# Designing a minibinder for the ribonuclease P protein

The target is the ribonuclease P protein component from Actinomycetota: MKRAERLRTNTDFKRALRGRRFASSAFVLHTGSTESPSSSGQVGFIVSKSVGNSVVRHRVARQLRAIISTRVSRLNPEDRFVVRALPAITTLPYSQIEAEIESALISAGRA

The starting binder has 65 residues: ESLSSLLLRFLYGRQNGDKEARKIMKEVIKMLKKMGKEYEIFKKYRKKYSPLDAMEPFADWYLDQ

A model of the two together, with the target as the first chain:
Amino acid sequence: MKRAERLRTNTDFKRALRGRRFASSAFVLHTGSTESPSSSGQVGFIVSKSVGNSVVRHRVARQLRAIISTRVSRLNPEDRFVVRALPAITTLPYSQIEAEIESALISAGRA
Amino acid sequence: ESLSSLLLRFLYGRQNGDKEARKIMKEVIKMLKKMGKEYEIFKKYRKKYSPLDAMEPFADWYLDQ
Repeated sequence: MKRAERLRTNTDFKRALRGRRFASSAFVLHTGSTESPSSSGQVGFIVSKSVGNSVVRHRVARQLRAIISTRVSRLNPEDRFVVRALPAITTLPYSQIEAEIESALISAGRA
Repeated sequence: ESLSSLLLRFLYGRQNGDKEARKIMKEVIKMLKKMGKEYEIFKKYRKKYSPLDAMEPFADWYLDQ
């Protein structure tokens, strides 16, 4: 993902929490917005130790970034989203994780 | 700032190092001491884990309610 597409600030994380949540068994999508739009929407990722060991967490983070990187252009410039992995994500193949993220983005109005 | 916001920032901070996560954890614990049920659940995790390590499963539990 491009540097401009990465969510970075504490304020942006707080804003993501103010919006609607879209959940699956594999993750929670937190949607939020800013009053100061950038060139693109921004997405942050949280993969806690509850998901697995370091190898597993790096794999999950790479999967989520890959799925989002082809979809970030659908976001509004004011969007500040967070994808938080849940432990069950490790039981799903990549294609299923991708399908569930696609469904969550559609539900959030980002088709 | 809400407990949910602090806990998400905590989990994010743990990915990037322990200094910021410890600062956030201190704020979370102050807030938890004013709460009954949530503090008891955190204390259960504390039986097995350090404060930093206990905060992760507690955060996952709280955020998923």

Binder helix 1 lies against a nonpolar patch formed by target F13, L17 and I46, while helix 4 meets the more polar target residues S48, K49, S50 and R84. All structures and outcomes here are computed, not measured. Each candidate edits the working design, the best binder so far.

## Polar contacts around the patch

Binder E1 rests against target K14 and forms a salt bridge with it. Does E1D reduce affinity?

Result: No, predicted affinity seems steady, and E1 stays. The shorter aspartate keeps the salt bridge, which probably suffices.

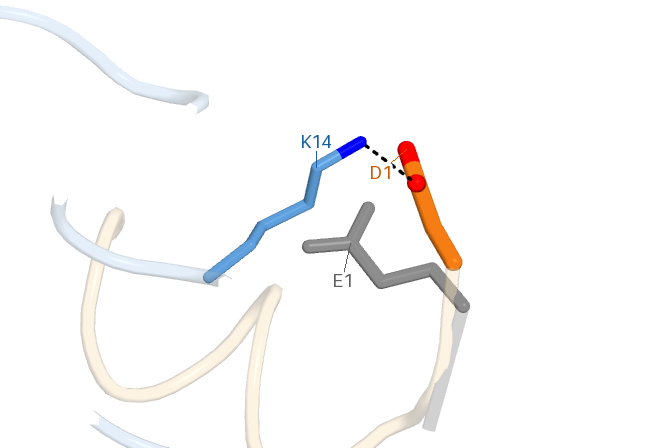
E1D beside target K14, with the old side chain gray, the new one orange and target residues blue. These views use one predicted model apiece and draw its polar contacts as dashes; the discussion ignores those that don't recur across predictions.

Binder R14 sits near the like charge of target K49, and binder D60 hydrogen-bonds to target S48 and S50. How does the candidate with R14W and D60Y fare against the working design?

Result: It is predicted to fare worse, with no reliable placement. Losing aspartate's hydrogen bonds may outweigh any relief from repulsion, though either edit could be responsible.

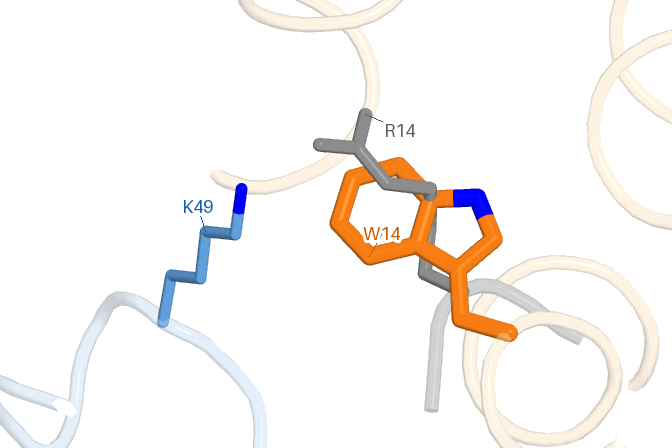
R14W, laid onto the earlier pose, near target K49.

Binder R9 touches target N10 and the similarly charged K14. Would R9N, with D60N beside target S48 and S50, make binding worse or better?

Result: Worse, as modelled, and the pose is uncertain. Both candidates lacking D60 suffer, hinting that its charge matters, but neither isolates it.

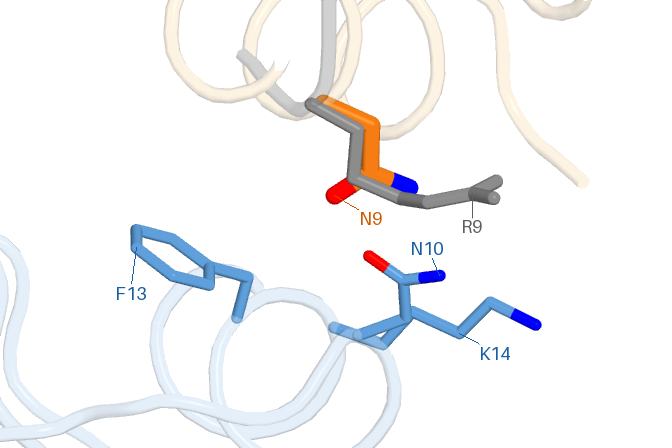
R9N, laid onto the earlier pose, with target N10, F13 and K14.

Binder Q15 hydrogen-bonds to the target backbone at F45 and V47 and touches I46; binder L63 leans on target R84. What do Q15M and L63W do to the interaction?

Result: They loosen the predicted interaction, leaving no dependable pose. Methionine cannot reproduce glutamine's hydrogen bonds, and tryptophan may be too bulky.

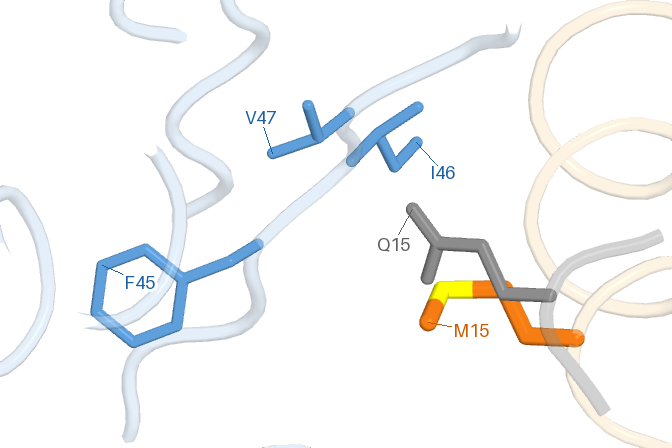
Q15M, laid onto the earlier pose, with target F45, I46 and V47.

Binder S5 grazes target K14 and L17, and binder E20, in helix 2, brushes target N10. Which way does affinity move with S5T and E20K?

Result: Predicted affinity stays about level, and neither edit is kept. These contacts may be marginal, although the candidate's placement is uncertain.

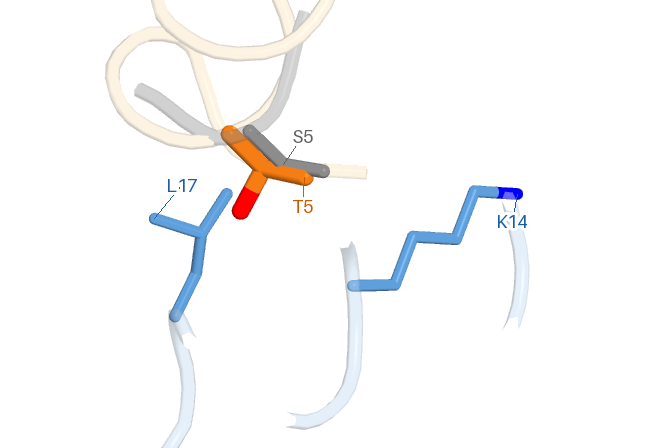
S5T beside target K14 and L17.

## The nonpolar patch and target R84

Binder Y12 lies against target F13 and I46. Should we worry that Y12D might wreck binding?

Result: Yes, binding is predicted to worsen, and no clear pose emerges. A small, charged side chain probably suits this nonpolar surface poorly.

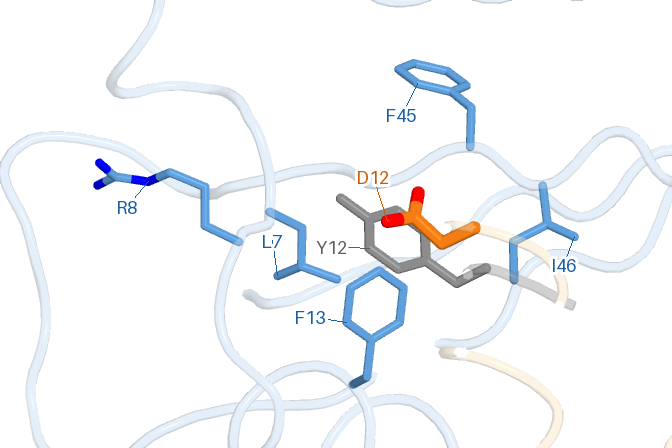
Y12D among target L7, R8, F13, F45 and I46.

Binder S4 just reaches target L17, while binder D64 forms a salt bridge with target R84. Do S4E and D64N reduce affinity?

Result: No, predicted affinity increases, and both edits join the working design. E4 forms a salt bridge with target R21, while N64 holds target R84 through a hydrogen bond. The new charge pair may help, but the edits' contributions cannot be separated.

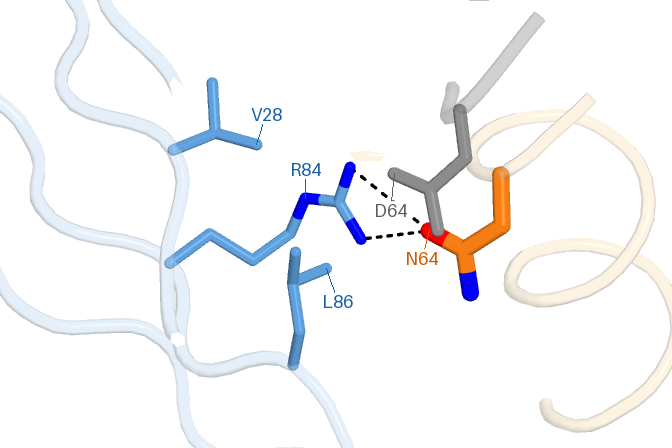
D64N with target V28, R84 and L86.

Binder L63, in helix 4, rests on target R84. How does the L63D candidate fare?

Result: It is predicted to fare far worse, without a trustworthy pose. Although aspartate could pair with arginine, this position seems to need nonpolar packing.

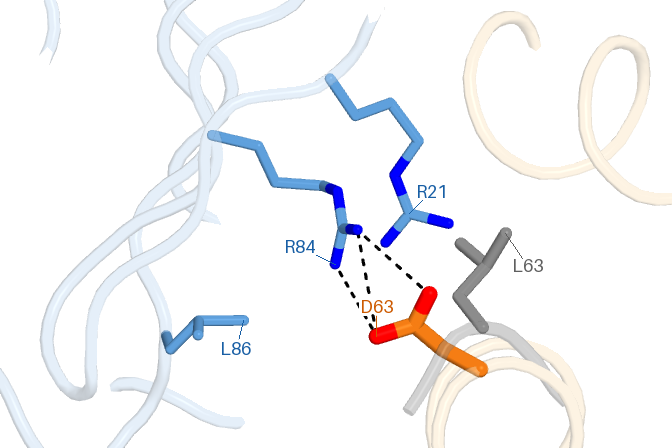
L63D with target R21, R84 and L86.

Binder R9 now touches target F13 and K14, close to the lysine's positive charge. Would R9M make binding worse or better?

Result: Better, by prediction, and M9 is carried forward. Methionine keeps both packing contacts while shedding the charge, which likely relieves repulsion.

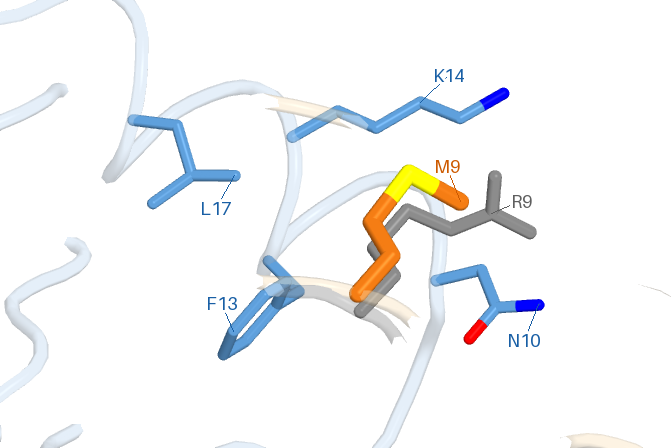
R9M among target N10, F13, K14 and L17.

Binder Y12 touches target F13 and I46 and hydrogen-bonds to the backbone of target L7; binder R22, in helix 2, makes no lasting contact. What do Y12W and R22K do to the interaction?

Result: They tighten the modelled interaction, and both are kept. W12 spreads across target L7, R8, F13 and G44, while K22 finds no steady partner. The broader ring may help, but it is not tested alone.

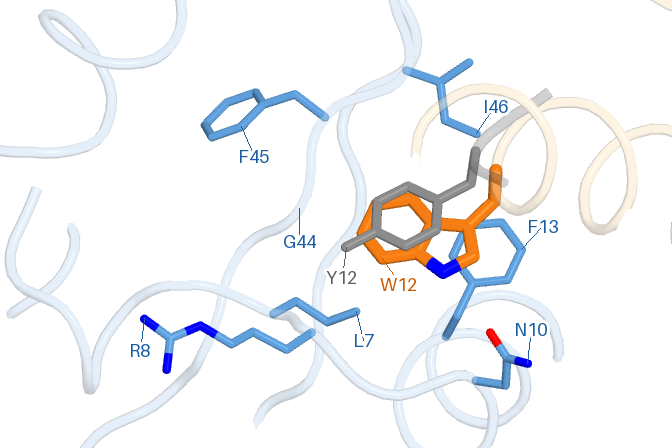
Y12W with target L7, R8, F13, G44 and I46.

Binder W12 now covers that patch, and binder K19, in helix 2, has no consistent target contact. Which way does affinity move with W12Y and K19P?

Result: Computed affinity roughly stays put, so the working design stands. Tyrosine regains its earlier contacts, suggesting that either aromatic ring can serve, although the proline could mask a difference.

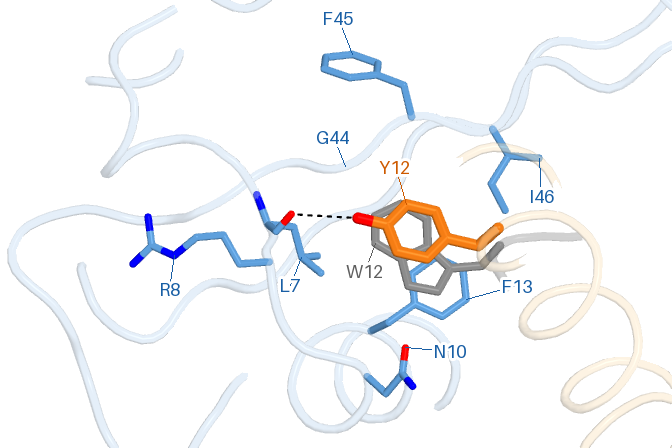
W12Y with target L7, R8, F13, G44 and I46.

Binder L63 now only skims target R84. Is L63I cause for worry?

Result: Yes, binding is predicted to worsen. Isoleucine skims the same residue, so the contacts do not explain the loss; its branching near the backbone may suit the helix less well.

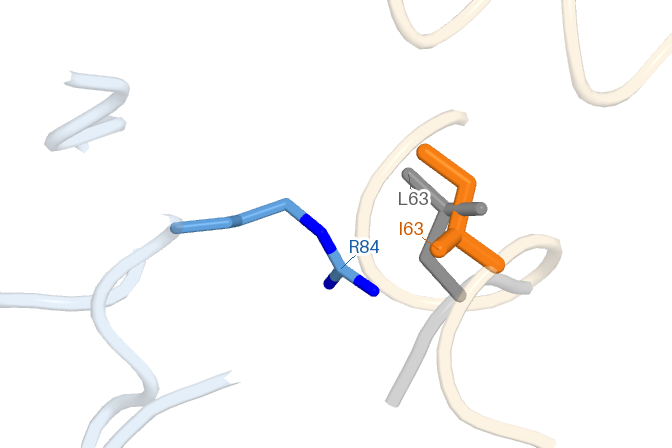
L63I beside target R84.

## The binder's N-terminal region and helix 4

Binder E1, in the opening loop, no longer holds a steady target contact. Does E1D reduce affinity in this setting?

Result: No, predicted affinity again seems steady, and E1 remains. Aspartate also lacks a partner, suggesting that this position contributes little.

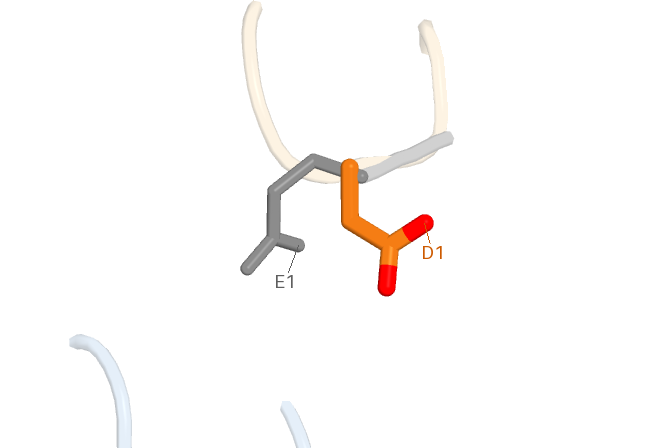
E1D, with no target residue near enough to draw.

Binder E56 lies against target K49 and hydrogen-bonds to its backbone, while binder L63 brushes target R84. How does the candidate with E56Y and L63Y fare?

Result: It fares far worse in the prediction and cannot be placed reliably. The rings may disrupt the backbone bond, crowd helix 4, or both.

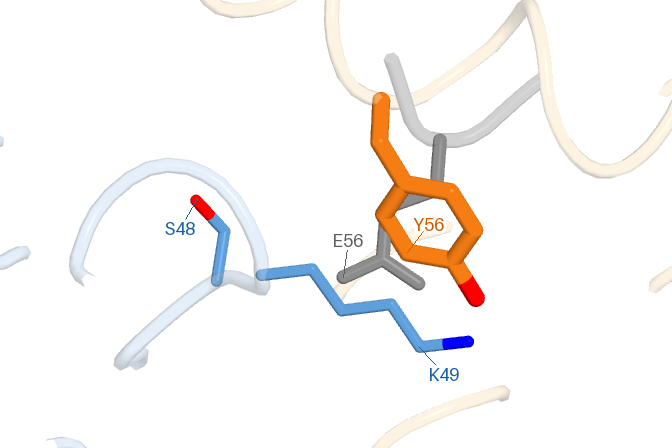
E56Y beside target S48 and K49.

Binder E4 forms a salt bridge with target R21, and binder P57, in helix 4, has no stable target contact. Would E4R and P57S make binding worse or better?

Result: Better, as computed, and both edits are adopted. R4 sits near the like charges of target R21 and R84, and S57 has no steady partner, so their contacts do not explain the gain. Removing proline may let helix 4 settle: binder D53 regains a salt bridge with target K49, and binder E56 adds contact with target S48.

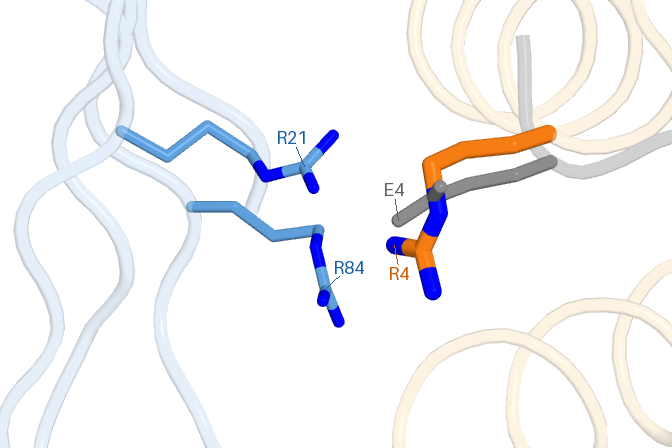
E4R near target R21 and R84.

## The aromatic contact and target F45 to K49

Binder W12 now touches target L7, R8, T9, N10, F13 and I46, and binder D53 pairs with target K49. What do W12G and D53Y do to the interaction?

Result: They greatly loosen the predicted interaction, and the pose becomes uncertain. Glycine has no side chain to pack and tyrosine no negative charge, so either loss could contribute.

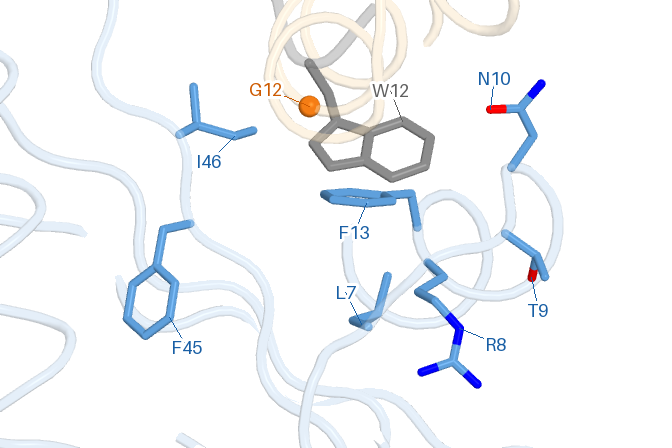
W12G among target L7, R8, T9, N10, F13 and I46.

Binder R4 lies near target R21 and R84; binder E56 touches target S48 and K49, bonding to the latter's backbone. Which way does affinity move with R4Y and E56L?

Result: Downward, by prediction. Y4 rests on target R21, but L56 only grazes target K49, and binder W12 shifts its contacts. The missing backbone bond is one plausible cause.

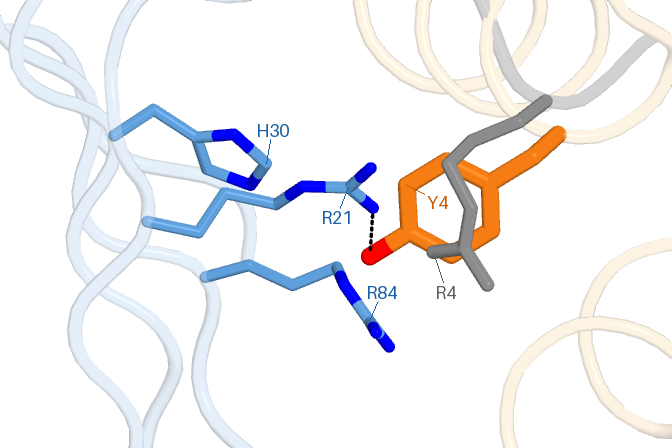
R4Y with target R21, H30 and R84.

Binder R4 still faces those two arginines, and binder W12 spans target L7 through N10, F13 and I46. Should we worry about R4E with W12Q?

Result: Yes, binding is predicted to worsen sharply. E4 restores the salt bridge with target R21, but Q12 reaches only target F13 and I46. Since an earlier working design tolerates E4, losing the ring is the likelier cause.

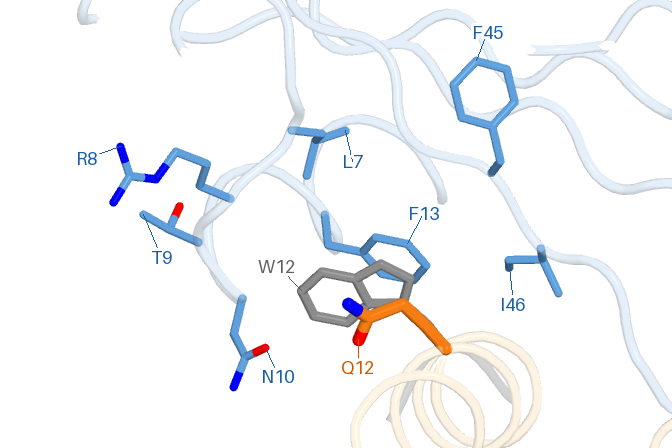
W12Q among target L7, R8, T9, N10, F13 and I46.

Binder Q15 still bonds to the target backbone at F45 and V47, and binder L63 presses on target R84. Do Q15F and L63Y reduce affinity?

Result: Yes, predicted affinity falls steeply, with no convincing pose. Phenylalanine cannot supply those hydrogen bonds, and either ring may crowd the interface.

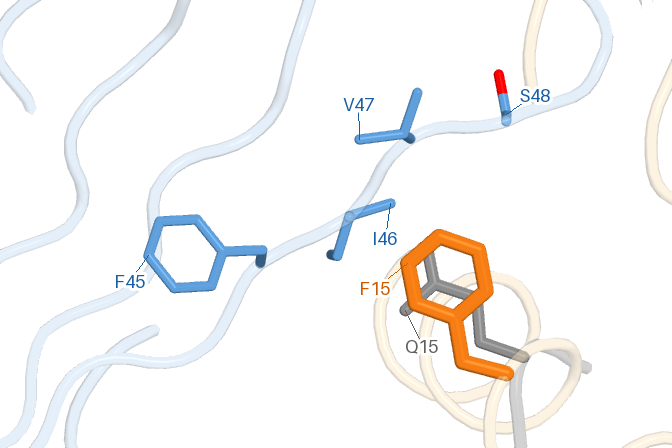
Q15F with target F45, I46, V47 and S48.

## The whole interface

The best design carries S4R (by way of E4), R9M, Y12W, R22K, P57S and D64N, and is predicted to bind far better than the start, with a confidently modelled interface.

Its sequence is: ESLRSLLLMFLWGRQNGDKEAKKIMKEVIKMLKKMGKEYEIFKKYRKKYSPLDAMESFADWYLNQ

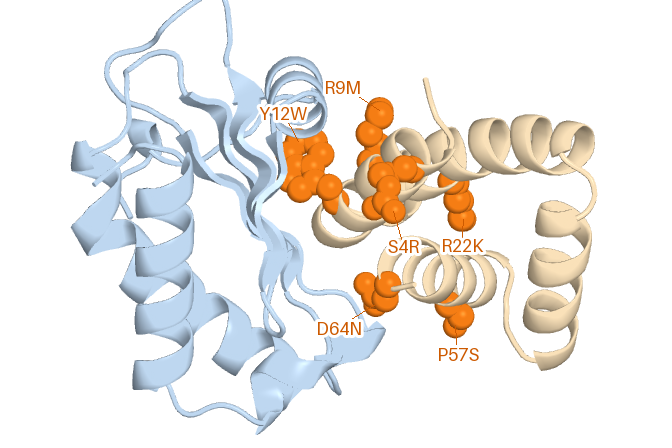
The final complex, with the target pale blue, the binder pale orange and side chains that differ from the start as orange spheres.

On binder helix 1, the predictions favor an aromatic ring at position 12 and uncharged methionine at 9, against target F13. Binder L8 and L11 extend this nonpolar face, though neither is tested. On helix 4, they favor leucine at 63, beside target R84.

They also favor keeping binder Q15, D53, E56 and D60, whose polar side chains engage the target from F45 to S50, although that evidence comes only from paired edits. Binder position 1 accepts either acid, and improved designs carry either charge at 4.

The changes to avoid are removing the ring at binder position 12, replacing L63 even with isoleucine, and trading those polar contacts for bulky or nonpolar side chains.